Designing a nanobody against Spiroplasma holo-[acyl-carrier-protein] synthase

Our target was holo-[acyl-carrier-protein] synthase from Spiroplasma, the enzyme that attaches a phosphopantetheine arm to acyl carrier protein. The site was a largely helical surface, with greasy side chains bordered by polar ones.

The target's sequence: MSKIGIDIVQIDRIKLEEKYVAQILHPDEYQFFEALTLVEAKKQFLAGRWAAKEAIFKVIDLNIAPKSISIGYKDNKPVVLTDNLSHIEISISHEKDYAVSVALNLVN

The starting nanobody, 116 residues long: QLQLVESGGGLVQAGGSLRLSCTASGSAIIMGWFRQGPGKEREFVAVIIVSTGKTYYVDSVKGRFTISRDNAKNTLYLQMNSLKSEDTAVYYCAALTDPLRYGYYWGKGTRVTVSS

All structures and binding outcomes here came from computer prediction, and none was measured. Numbering runs sequentially along each chain, without an antibody scheme.

The target's Phe32, Ala35, Leu36, Phe45 and Tyr73 offered hydrophobic surface, with Gln31 and Glu34 on a helix and Lys74, Asp75 and Asn76 along a strand and loop. In each round, a script made two mutations in the best nanobody so far, which we'll call the parent.

Round one was Ile30Leu/Tyr102Gly. Ile30 had rested on the target's Phe32 and Ala35, while Tyr102 grazed its Tyr73 and Asn76. Predicted affinity was higher, and this became the parent. Both new residues kept the same partners, and the nanobody's Ile49 lost contact with target Gln31, so the contacts didn't explain the gain.

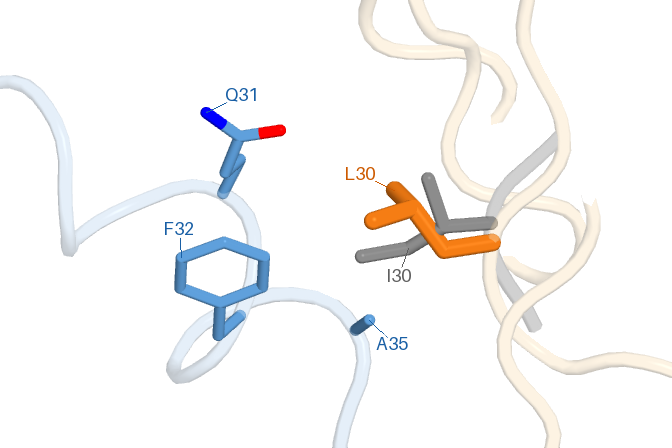
Ile30Leu, with the old side chain gray, the new one orange, and target Gln31, Phe32 and Ala35 blue. Each close-up shows one of several predicted models, with close polar atoms joined by dashes; the discussion ignores those that don't recur across predictions.

Next came Ile49Leu/Tyr104Leu. Ile49 lay against target Glu34 and Ala35; Tyr104 leaned on target Tyr73 and shared a backbone hydrogen bond with Asp75. Computed binding went down sharply, with no reliable placement for the nanobody. Isoleucine's shape or tyrosine's ring may have mattered.

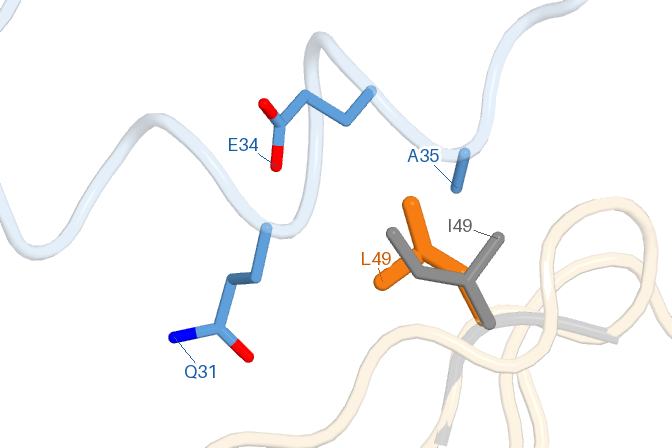
Ile49Leu, overlaid on the parent's pose, beside target Gln31, Glu34 and Ala35.

In round three, Val47Glu/Gly103Tyr replaced a valine touching target Gln31 and a glycine skimming target Tyr73, Asp75, Asn76 and Lys77. Predicted affinity was far lower, and the pose was uncertain. Perhaps the loop needed glycine's flexibility, or glutamate's charge was poorly accommodated.

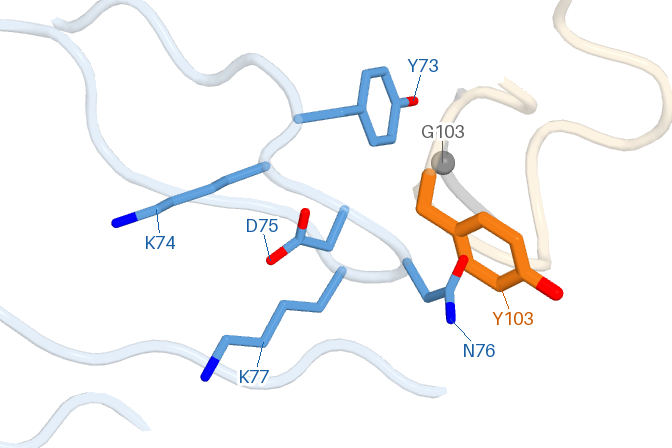
Gly103Tyr, overlaid on the parent's pose, beside target Tyr73 through Lys77.

Round four brought Ser51Lys/Pro99Ala. Ser51 hardly reached target Ala35 and Thr37, whereas Pro99 sat against target Leu36 and Phe45, its backbone hydrogen-bonded to Tyr73. Computed binding went down steeply. No convincing complex emerged, possibly because proline's ring had both covered hydrophobic surface and stiffened the loop.

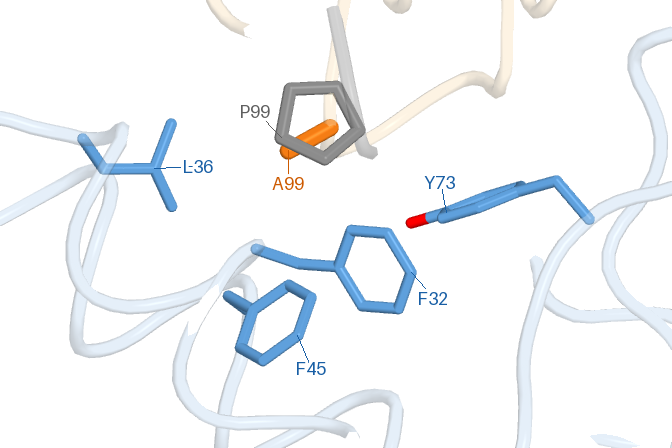
Pro99Ala with target Phe32, Leu36, Phe45 and Tyr73.

Pro99Ser/Tyr104Ser then changed that same proline on target Leu36 and Phe45, together with the tyrosine on target Tyr73. The result was much lower predicted affinity and no dependable pose. Two small polar side chains were probably poor substitutes for two rings.

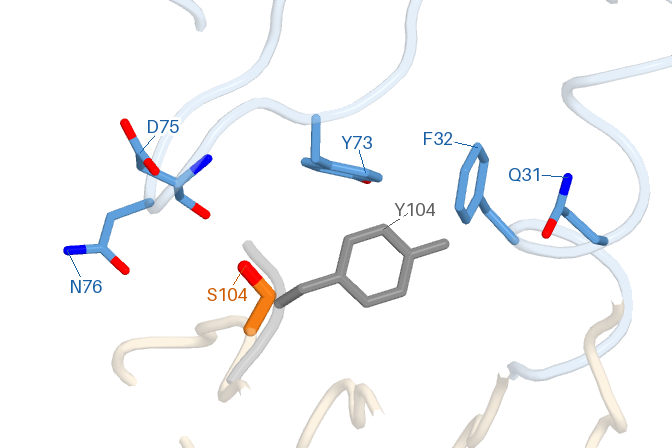
Tyr104Ser, overlaid on the parent's pose, near target Phe32, Tyr73 and Asp75.

Round six was Val47Ile/Tyr56Phe. Both old residues touched target Gln31, and Tyr56 also hydrogen-bonded to target Glu34. Computed binding went down a long way, leaving the pose in doubt. Phenylalanine lacks the hydroxyl that can donate a bond to glutamate, a plausible cause, though extra bulk at 47 could have contributed.

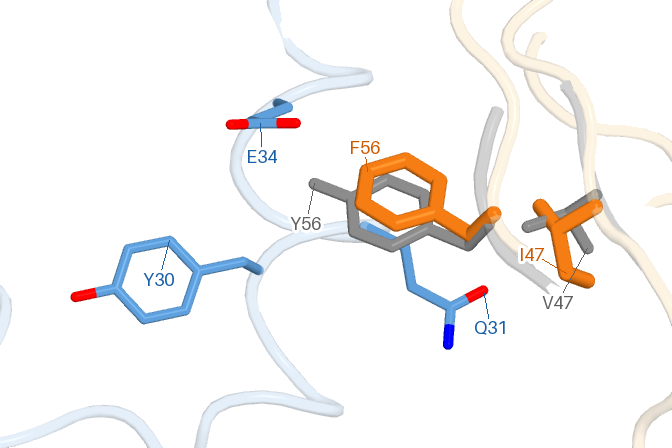
Val47Ile/Tyr56Phe with target Tyr30, Gln31 and Glu34.

Tyr56Met/Leu100Trp replaced that partner of target Gln31 and Glu34, plus a leucine nestled against target Gln44, Phe45 and His94. Predicted affinity was far lower, and the nanobody couldn't be placed reliably. Methionine also lacks the hydroxyl, and tryptophan may have been too large.

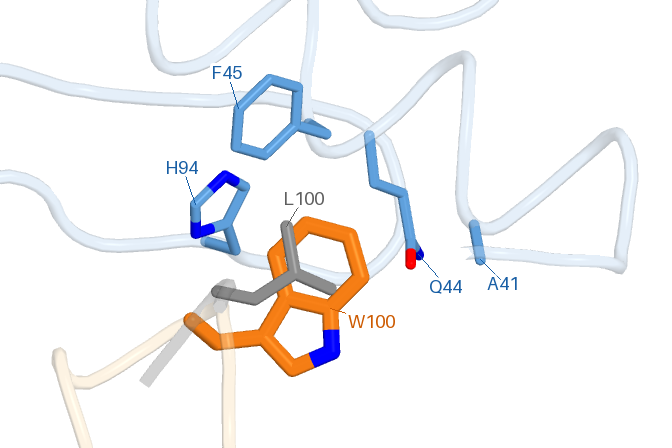
Leu100Trp with target Ala41, Gln44, Phe45 and His94.

In round eight, the mutations were Leu30Val/Pro99Ala. Leu30 had covered target Phe32 and Ala35, and Pro99 target Leu36 and Phe45. Computed binding went down heavily, with no trustworthy pose. Both variants carrying Ala99 had now fared badly, which pointed toward the proline without isolating it.

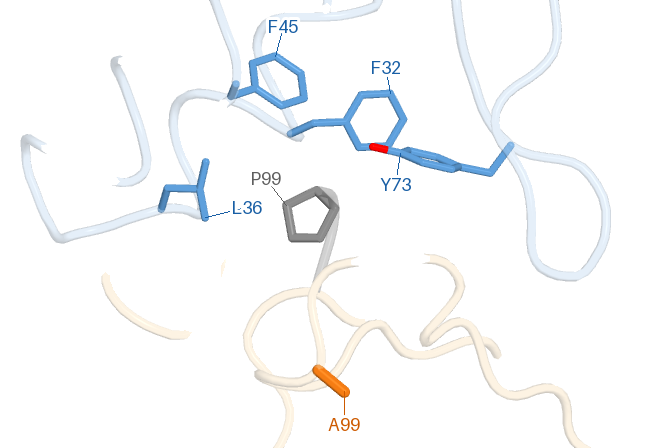
Pro99Ala, overlaid on the parent's pose, near target Phe32, Leu36, Phe45 and Tyr73.

Then came Ala28Ser/Leu96Met. Ala28 had no lasting contact with the target, and Leu96 touched its Phe32. Computed binding went up, and both mutations were carried forward. Ser28 found no steady partner, but Met96 reached target Tyr73 as well as Phe32. The nanobody's Pro99 gained target Phe32, while its Tyr104 eased off Tyr73. Methionine's long, flexible chain probably suited the two aromatic rings.

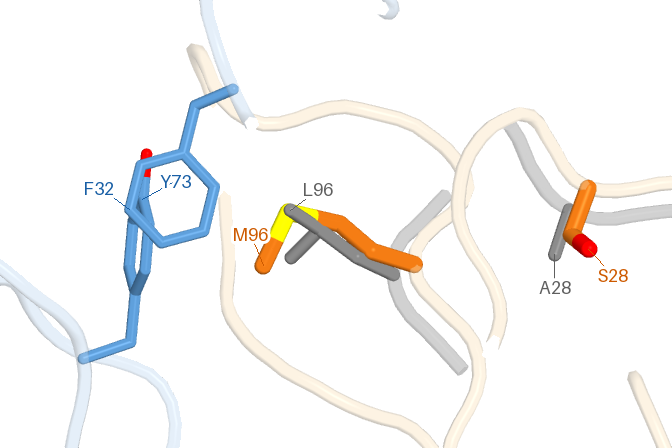
Ala28Ser/Leu96Met with target Phe32 and Tyr73.

Round ten, Val47Ser/Pro99Met, changed the valine on target Gln31 and the proline on target Phe32, Leu36 and Phe45. Predicted affinity was lower. Ser47 hydrogen-bonded to Gln31, and Met99 kept proline's contacts while adding packing against Tyr73. However, the nanobody's Leu30 lost target Ala35 and its Leu100 lost Phe45, suggesting that the new contacts came at their neighbors' expense.

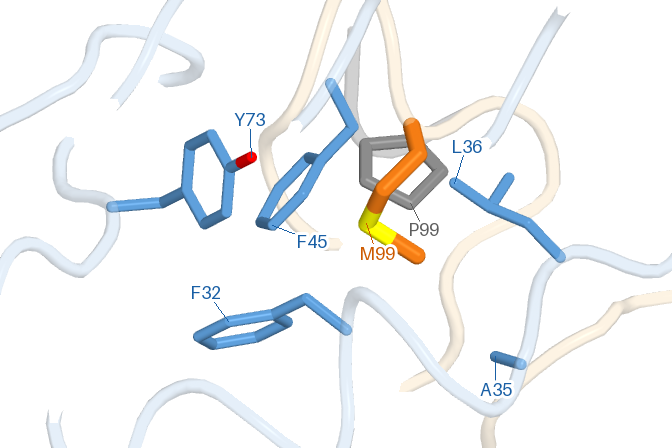
Pro99Met with target Phe32, Ala35, Leu36, Phe45 and Tyr73.

Ile29Met/Leu100Tyr followed. Ile29 had rested on target Ala35, and Leu100 on target Ala41, Gln44, Phe45 and His94. Computed binding went down sharply. Met29 only brushed Ala35, while Tyr100 kept Gln44 and His94 but lost Ala41 and Phe45. Like tryptophan, tyrosine may have fitted this hydrophobic recess poorly.

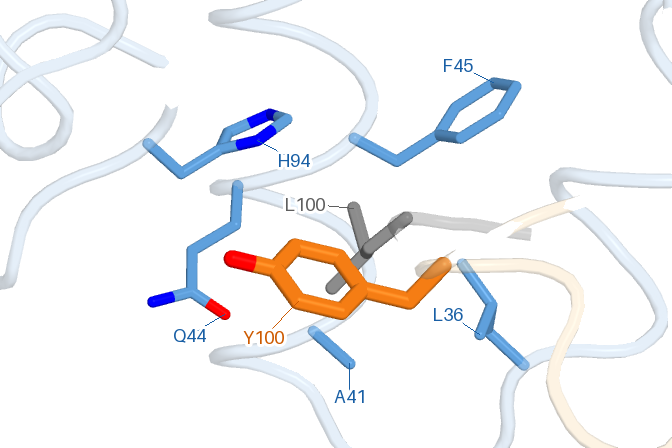
Leu100Tyr with target Leu36, Ala41, Gln44, Phe45 and His94.

Round twelve, Ile29Ala/Ser51Arg, replaced the isoleucine on target Ala35 and the serine grazing target Ala35 and Thr37. Predicted affinity was higher, giving us a new parent. Ala29 scarcely met Ala35, but Arg51 lay along Thr37 and hydrogen-bonded to the backbone of target Glu34. The nanobody's Ile49 also regained target Gln31. Arginine's reach likely outweighed any packing lost at 29.

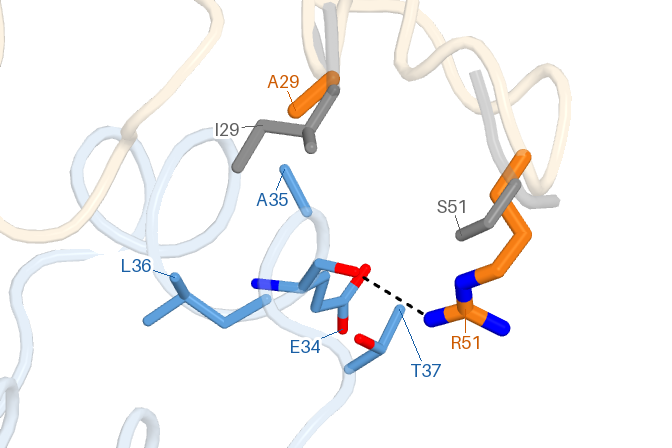
Ile29Ala/Ser51Arg with target Glu34, Ala35, Leu36 and Thr37.

Next was Pro99Glu/Tyr104Phe. In this parent, Pro99 covered target Phe32, Ala35 and Leu36, and Tyr104 only skimmed target Phe32, Tyr73 and Asp75. Predicted affinity came out much lower, without a credible pose. A charge on greasy surface was probably costly, although losing the ring was the feature common to every substitution at 99.

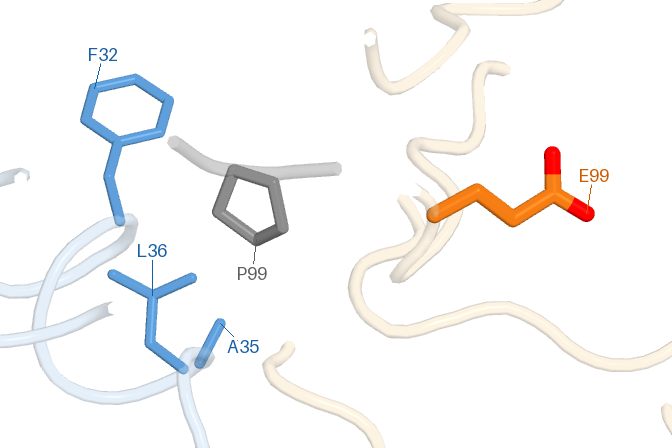
Pro99Glu, overlaid on the parent's pose, near target Phe32, Ala35 and Leu36.

Round fourteen was Leu100Ala/Gly102Phe. Leu100 sat against target Gln44, Phe45 and His94, its backbone bonded to Tyr73; Gly102 brushed target Tyr73, Asp75 and Asn76. Computed binding went down steeply, and the placement was unreliable. Alanine may have underfilled the recess, or phenylalanine crowded the loop.

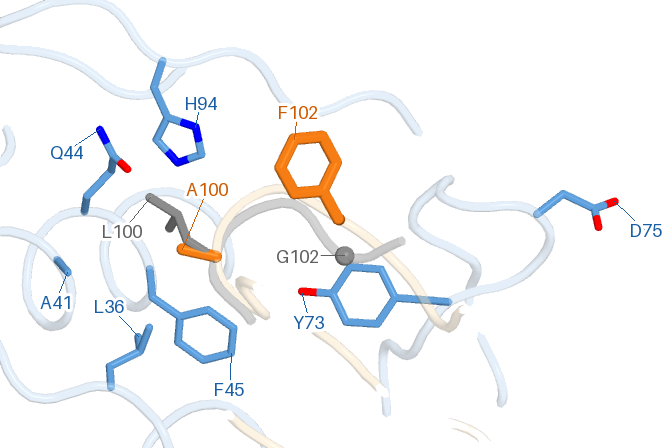
Leu100Ala/Gly102Phe with target Gln44, Phe45, Tyr73, Asp75 and His94.

Leu30Ile/Met96Thr altered two residues on target Phe32, with Leu30 also touching Ala35 and Met96 touching Tyr73. This made predicted affinity far lower. Ile30 kept leucine's partners, but Thr96 had no steady contact, and the nanobody's Tyr104 settled onto Phe32. Threonine was probably too short and polar to span the rings, though the reversion at 30 may also have hurt.

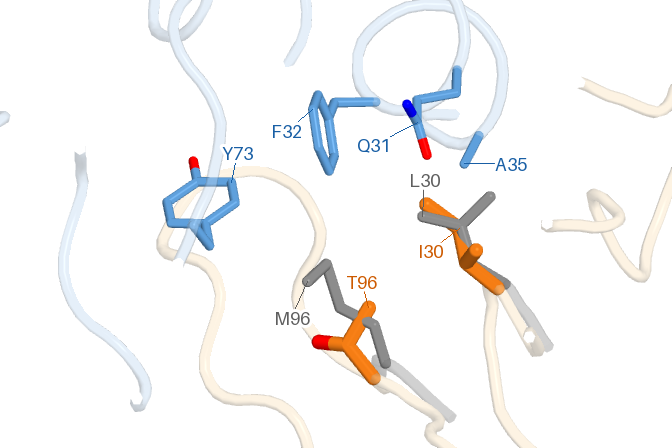
Leu30Ile/Met96Thr with target Gln31, Phe32, Ala35 and Tyr73.

Round sixteen was Gly103Leu/Tyr104Val. Gly103 shared a backbone hydrogen bond with target Asp75, and Tyr104 lightly touched target Phe32, Tyr73 and Asp75. Computed binding went down a long way. Leu103 lost that bond and merely grazed target Asn76, Val104's backbone bonded to Asn76, and the nanobody's Ile49 lost target Gln31. As with tyrosine earlier, a side chain at 103 may have distorted the loop.

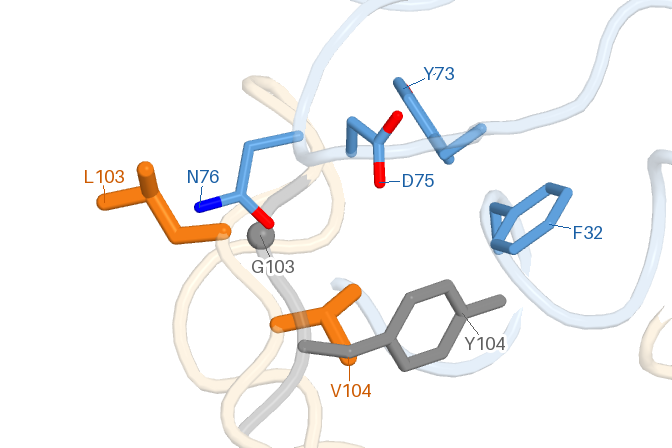
Gly103Leu/Tyr104Val with target Phe32, Tyr73, Asp75 and Asn76.

The best design was therefore round twelve's, carrying Ala28Ser/Ile29Ala/Ile30Leu/Ser51Arg/Leu96Met/Tyr102Gly. Its predicted affinity was far higher than the starting nanobody's, and its interface was modelled with confidence.

Its sequence: QLQLVESGGGLVQAGGSLRLSCTASGSSALMGWFRQGPGKEREFVAVIIVRTGKTYYVDSVKGRFTISRDNAKNTLYLQMNSLKSEDTAVYYCAAMTDPLRGGYYWGKGTRVTVSS

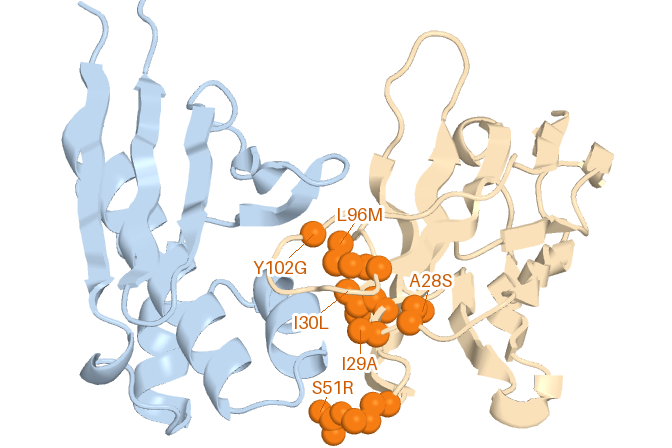
The final complex, with the target pale blue, the nanobody pale orange, and side chains that differ from the start as orange spheres.

So what did this target want? Because mutations came in pairs, each position's role remained an inference. The predictions favored closely fitted hydrophobic side chains: Leu30 on target Phe32 and Ala35, Met96 across Phe32 and Tyr73, Pro99 over Phe32, Ala35 and Leu36, and Leu100 against Gln44, Phe45 and His94. Backbone hydrogen bonds tied the nanobody's Pro99 and Leu100 to target Tyr73, and its Gly103 to Asp75.

Around that center, they favored polar groups with reach. The nanobody's Arg51, Lys54 and Tyr56 all engaged target Glu34, while its Val47 and Ile49 rested on Gln31. Its Glu41 formed a salt bridge with target Lys74, although neither Glu41 nor Lys54 was ever varied. The predictions went against variants that replaced Pro99 or Tyr104, put an aromatic residue or alanine at 100, shortened 96, removed the hydroxyl at 56, or added bulk at 103.